The target was a pentapeptide repeat-containing protein from a Euryarchaeota archaeon, possibly a single domain of the full protein. Its binding site lay across a series of loops, where aromatic side chains sat among many acidic residues and a few basic ones.

Target sequence: MDADLKYADIRFTDLTGADLRYADLTYAYLNYADLTNADFQDADLANAVLNYADLTNADFQDADLEDATLVEADLKFAKFSGATVTDANFDDTYWHETMWTDGVRYDTNQA

Starting sequence of the 74-residue minibinder: DDNGSGLTAAEVAETRLGIKALVRMFKRADTPDHKLRYVKRIAKDLKLLSKKQIKKSIKEFGFPEELLEKILAQ

Predicted starting complex, target first:
């Protein structure tokens, strides 16, 4: 939905299955959050920080992740098809059947 | 007592919240290699805490015996 969470501090929160479609999460802090099964389709996550977040099965289709940081996030089964990942930091992320921006699933970091 | 790395009370609270999240992710990890990633990070973050704070975290967050064994091996 159209949540406005710009600059929000939602670190360490349980957001399992959250509907964050079209949300403005620019500059938000989601470090260590439980975002398993969360729906980020079409969300704006530019400059957001998701370090150490559990993003298992999260849906980032068509999301904007420009300049976002996802260091050591768990991306198992996550989907990034159509996402903008320019200058995003995916260092040390865990990949298993992770659908990358090309719509193909990988077990290794493609960022 | 052991004061760890001299963290403020707020920094200790955040460190412990991060460890709690990492323990949750350790419990969900599927393979030994996946689990090892969390063991290493948890071990590193525990070094920021005092011995009293470590003992409290182990008890409060319910560290599995497997995790305790692997941390001691680090």

The binder met this site with helix 1, helix 2 and the loop between them. Each candidate was compared with the best design up to that point, called the parent sequence. All structures and binding effects described here were inferred by computation, and none was measured.

The first candidate carried D30A in the binder's loop, where D30 had formed a salt bridge with target K76. It was predicted to bind better and became the parent sequence. A30 rested against target H96, binder R28 gained a backbone hydrogen bond to target K76, and binder Y38 settled against target Y94, although binder H34 lost its hydrogen bond to target D74. A small, neutral side chain may have let the loop sit more snugly, outweighing the lost ion pair.

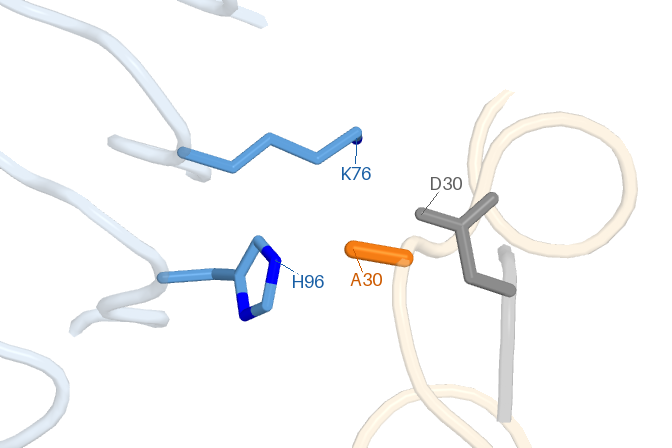
D30A is shown with target K76 and H96, with the old side chain in gray, the new one in orange and target residues in blue. In every panel, a dashed line is a polar contact in that particular model; the description keeps to bonds found in a majority of the models.

Y38W altered the helix 2 tyrosine that hydrogen-bonded to target D74 and lay against target Y94. This candidate was predicted to bind far worse. It could not be placed reliably on the target, so its contacts were unknown. Tryptophan is bulkier and lacks the hydroxyl, and probably could not satisfy both partners at once.

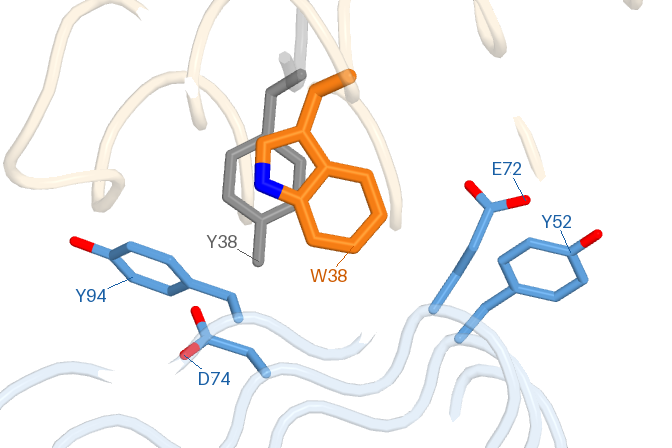
Y38W is shown with target Y52, E72, D74 and Y94.

The next candidate combined L22Y, at a helix 1 leucine touching target Y32, with A30Y, at the loop alanine beside target H96. Together they were predicted to be severely damaging, and no dependable complex emerged. Either ring might have crowded the interface, but their effects could not be separated.

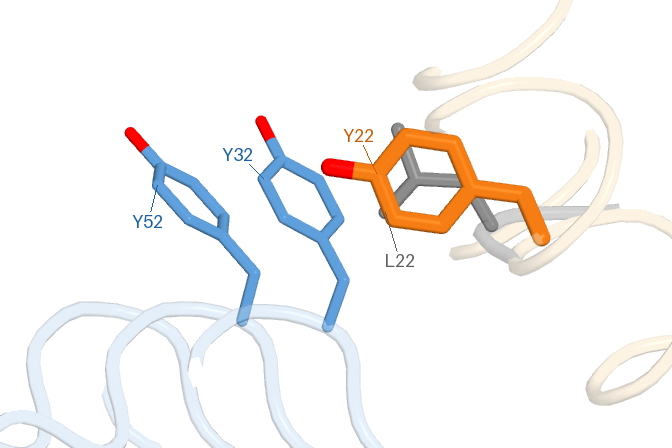
L22Y is shown near target Y32 and Y52.

R28Q and R37N replaced two binder arginines with shorter, neutral amides. On helix 1, R28 had formed salt bridges with target D34 and D54, besides its backbone bond to K76. On helix 2, R37 had hydrogen-bonded to the backbone of target D92 and lain against Y94. The candidate was predicted to bind much worse, with its orientation unresolved. Lost reach and positive charge against an acidic surface were plausible causes, at either position or both.

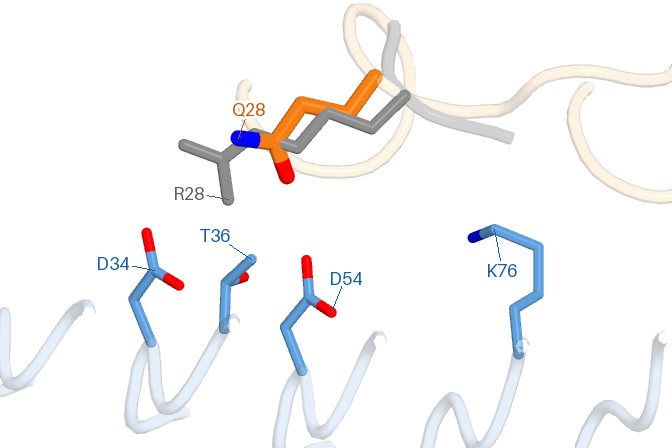
R28Q is shown with target D34, T36, D54 and K76.

L22T and R28Y both fell on helix 1, changing the leucine against target Y32 and the arginine paired with target D34 and D54. The combination was predicted to be advantageous and joined D30A in the parent sequence. T22 only grazed Y32, while Y28 gave up the salt bridges but kept the backbone hydrogen bond to target K76. Binder R41 exchanged its hydrogen bond to target Y52 for one to the backbone of target E72. The charge at position 28 thus appeared dispensable here, although the contacts did not clearly explain the gain and neither substitution could be credited alone.

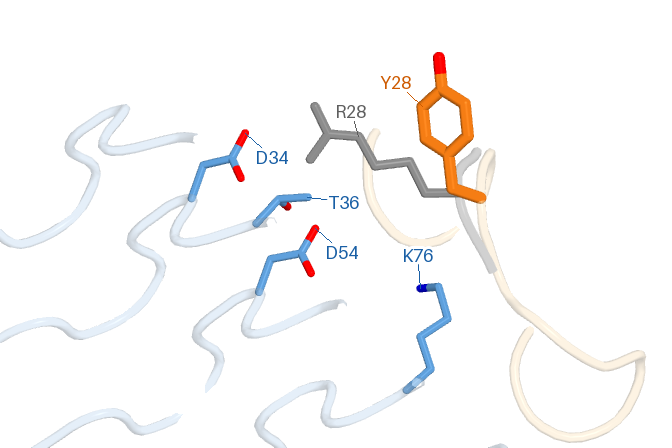
R28Y is shown with target D34, T36, D54 and K76.

M25R placed a positive charge on helix 1, where methionine had rested against target D54. The substitution was predicted to be highly damaging and left the binder without a well-defined position. Despite the nearby acid, the space may have suited a flexible, nonpolar side chain better than a charged group that is costly to remove from water.

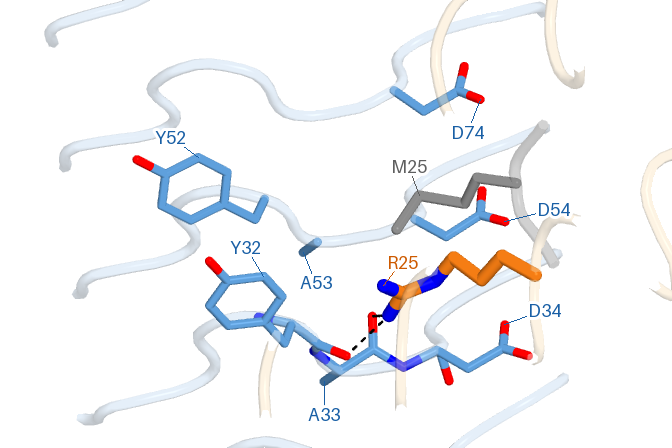
M25R is shown amid target residues including Y32, D34, Y52, D54 and D74.

A29T changed a loop alanine in marginal contact with target K76, and the accompanying Y38N changed the tyrosine engaging target D74 and Y94. This pair was predicted to bind far worse and gave no trustworthy arrangement of the chains. Asparagine lacks the reach and ring of tyrosine, so the result fitted the sensitivity seen with Y38W, though A29T may have contributed.

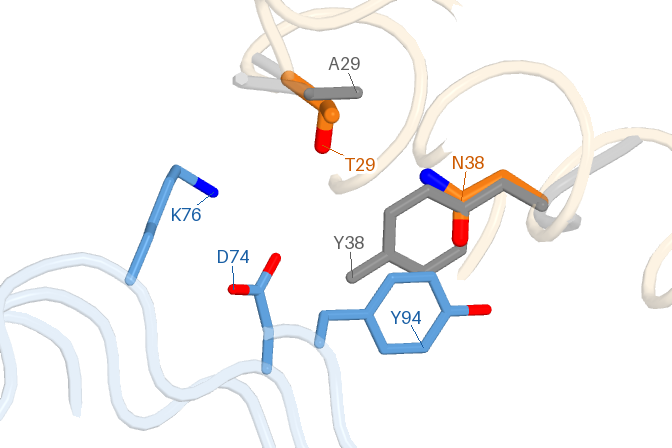
Y38N and A29T are overlaid on the parent's pose, beside target D74, K76 and Y94.

Earlier in helix 1, E14D and L17F were introduced together. Both original residues had touched target F12, and E14 had also formed a salt bridge with target R11. The substitutions were predicted to be strongly damaging. D14 and F17 still contacted F12, but the salt bridge was gone. Aspartate, one methylene shorter than glutamate, probably could not reach R11, although a cost from the larger F17 could not be excluded.

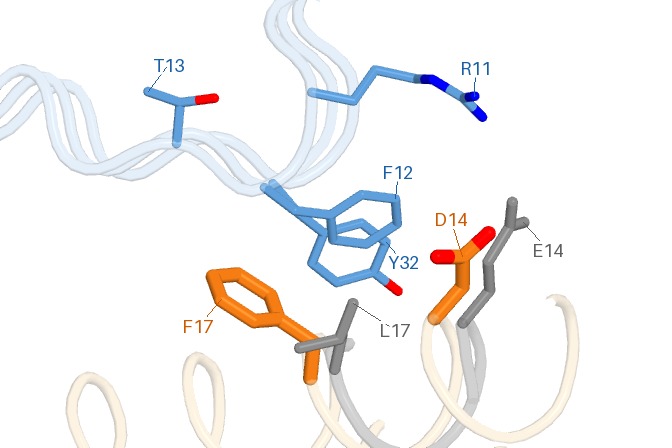
E14D and L17F are shown with target R11, F12, T13 and Y32.

M25K exchanged the binder methionine against target D54 for lysine. The candidate was predicted to bind much worse, and its placement was uncertain. Because lysine, like methionine, is unbranched and flexible, this strengthened the inference from M25R that positive charge was poorly accommodated here.

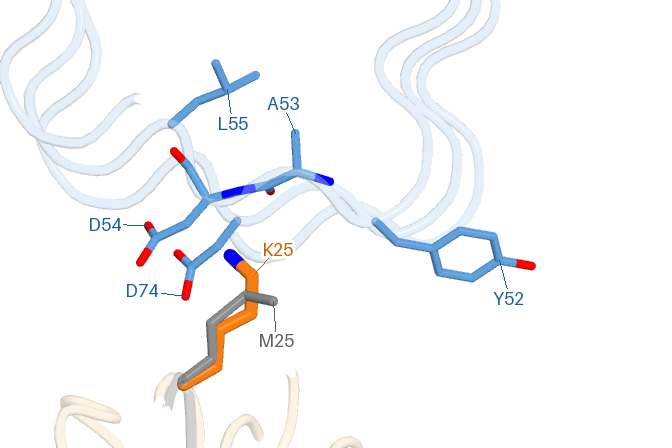
M25K is overlaid on the parent's pose, near target Y52, A53, D54, L55 and D74.

R24I was paired with D45E. In the parent sequence, R24 on helix 1 lay against target D34 and D54 and formed salt bridges with them, whereas D45 on helix 2 only brushed target Y32. The pair was predicted to be severely damaging, and no reliable contacts could be assigned. Losing the arginine's charge pairing seemed the likelier cause, but it was not tested alone.

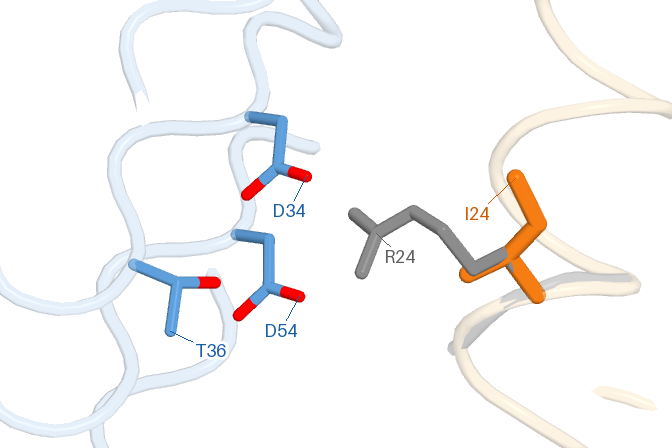
R24I is overlaid on the parent's pose, with target D34, T36 and D54.

R37S shortened the helix 2 arginine that, in this parent sequence, hydrogen-bonded to the backbone of target D92 and T93 and leaned on Y94. With serine there, the design was predicted to bind far worse. S37 still touched Y94, but the hydrogen bonds disappeared, as did the packing of binder H34 against target W95. Arginine's long reach to the backbone probably anchored this part of the helix, which could also account for the earlier result with R37N.

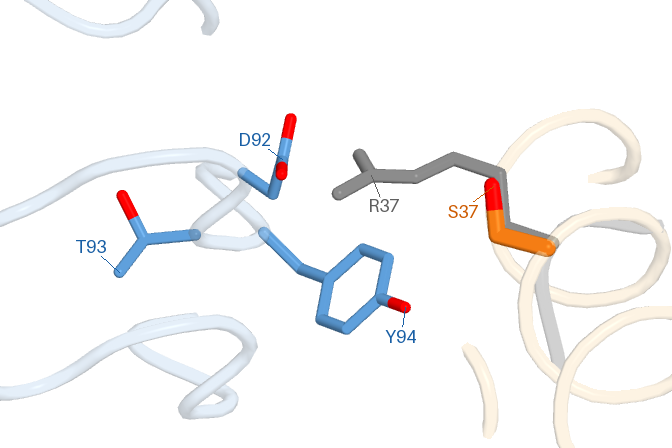
R37S is shown with target D92, T93 and Y94.

Another candidate joined E14D, at the glutamate contacting target R11 and F12, to A29Y, at the loop alanine that scarcely reached target K76. These changes were predicted to be very damaging, and no credible binding mode was found. A shortened acid may again have mattered, as may the added bulk in the loop.

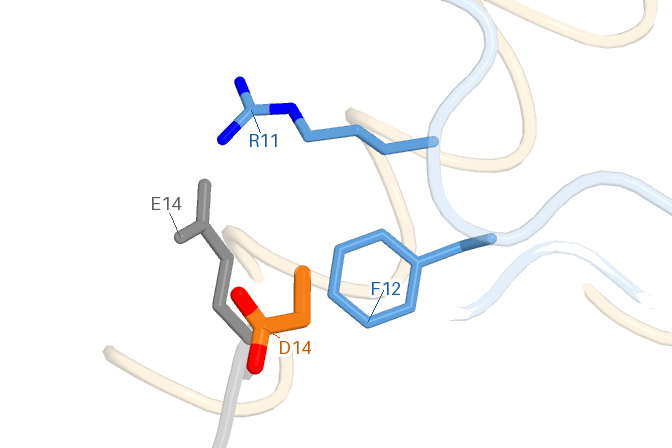
E14D is shown beside target R11 and F12.

E14D was then combined with R24E, altering both the binder's partner for target R11 and its partner for target D34 and D54. The resulting design was predicted to bind much worse and could not be positioned with confidence. Glutamate at position 24 would be expected to repel those aspartates, although its effect was confounded with that of E14D.

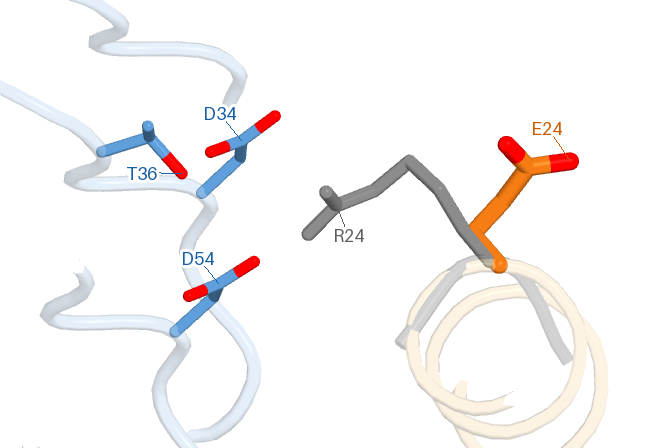
R24E is overlaid on the parent's pose, with target D34, T36 and D54.

R41M replaced a helix 2 arginine that lay against target Y52 and held target E72 through a salt bridge and a hydrogen bond to its backbone. On its own, it was predicted to be highly damaging, leaving the complex poorly defined. Methionine could offer similar nonpolar packing, so the polar interactions with E72 were probably the important loss.

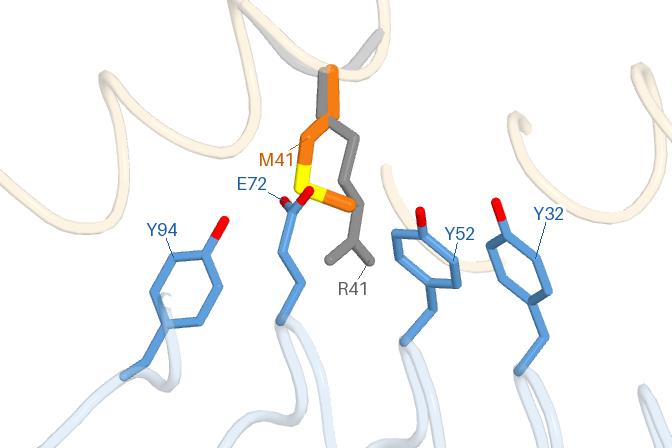
R41M is overlaid on the parent's pose, among target Y32, Y52, E72 and Y94.

R41Y put an aromatic ring in place of the same arginine beside target Y52 and E72. This candidate too was predicted to bind far worse, with no dependable geometry. A ring and hydroxyl apparently could not stand in for the charged guanidinium group, consistent with R41M.

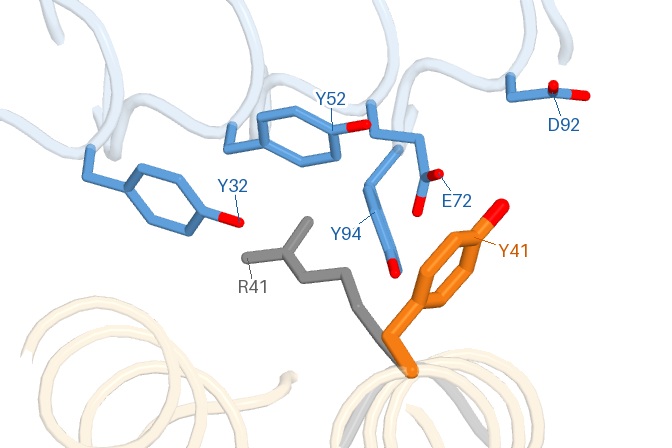
R41Y is overlaid on the parent's pose, among target Y32, Y52, E72, D92 and Y94.

L17T and M25R made two helix 1 positions more polar, where leucine had contacted target F12 and methionine target D54. The combination was predicted to be severely damaging, and its interface remained uncertain. Since M25R alone had been enough for such an outcome, little could be inferred about L17T.

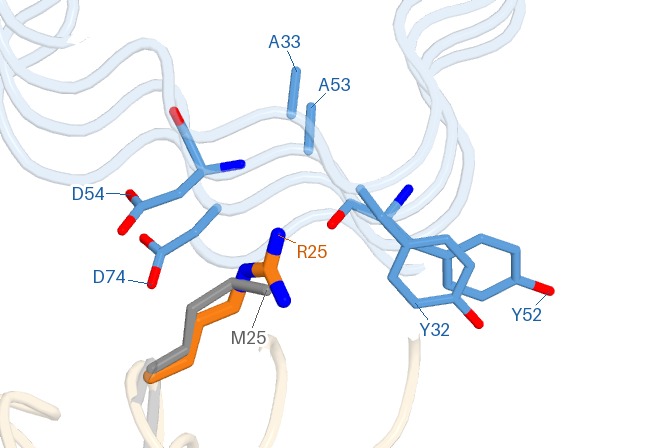
M25R is overlaid on the parent's pose, with target residues including Y32, Y52, D54 and D74.

The best design overall was the fifth candidate, carrying L22T, R28Y and D30A. It was predicted to bind better than the starting design, and its interface was modelled with confidence.

Final sequence: DDNGSGLTAAEVAETRLGIKATVRMFKYAATPDHKLRYVKRIAKDLKLLSKKQIKKSIKEFGFPEELLEKILAQ

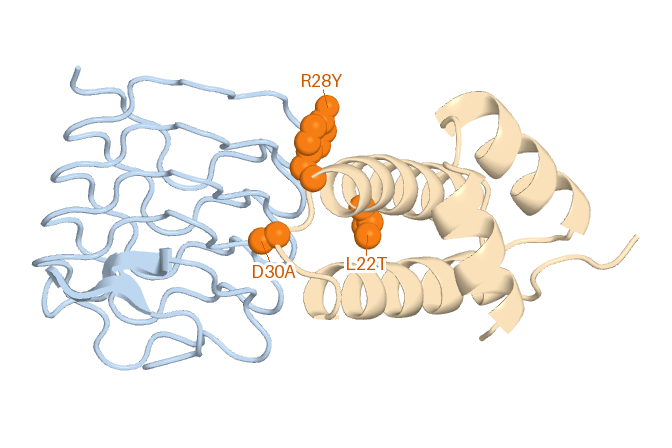
The final complex is shown with the target in pale blue, the binder in pale orange and the side chains that differ from the start as orange spheres.

Taken together, the predictions favored a binder that met this target's loops with long polar side chains, supported by packing against its aromatic rings. The clearest evidence came from single substitutions. On helix 2, these favored arginine at position 37 for the backbone of target D92 and T93, tyrosine at 38 for target D74 and Y94, and arginine at 41 for target E72. On helix 1, they favored methionine over a basic residue at 25. Paired substitutions suggested, less directly, keeping glutamate at 14 for target R11 and arginine at 24 for target D34 and D54. Binder L17, A21 and H34 supplied further modelled packing, against target F12, Y32 and the Y94 and W95 pair respectively, but were never varied alone.

In the binder's loop, the predictions preferred alanine to aspartate at position 30, beside target H96, and on helix 1 they favored T22 and Y28 as a pair. They argued against shortening or neutralizing the helix 2 arginines, resizing Y38 and, more tentatively, adding large rings to the loop. They also cautioned against adding a positive charge merely because a target acid lay nearby.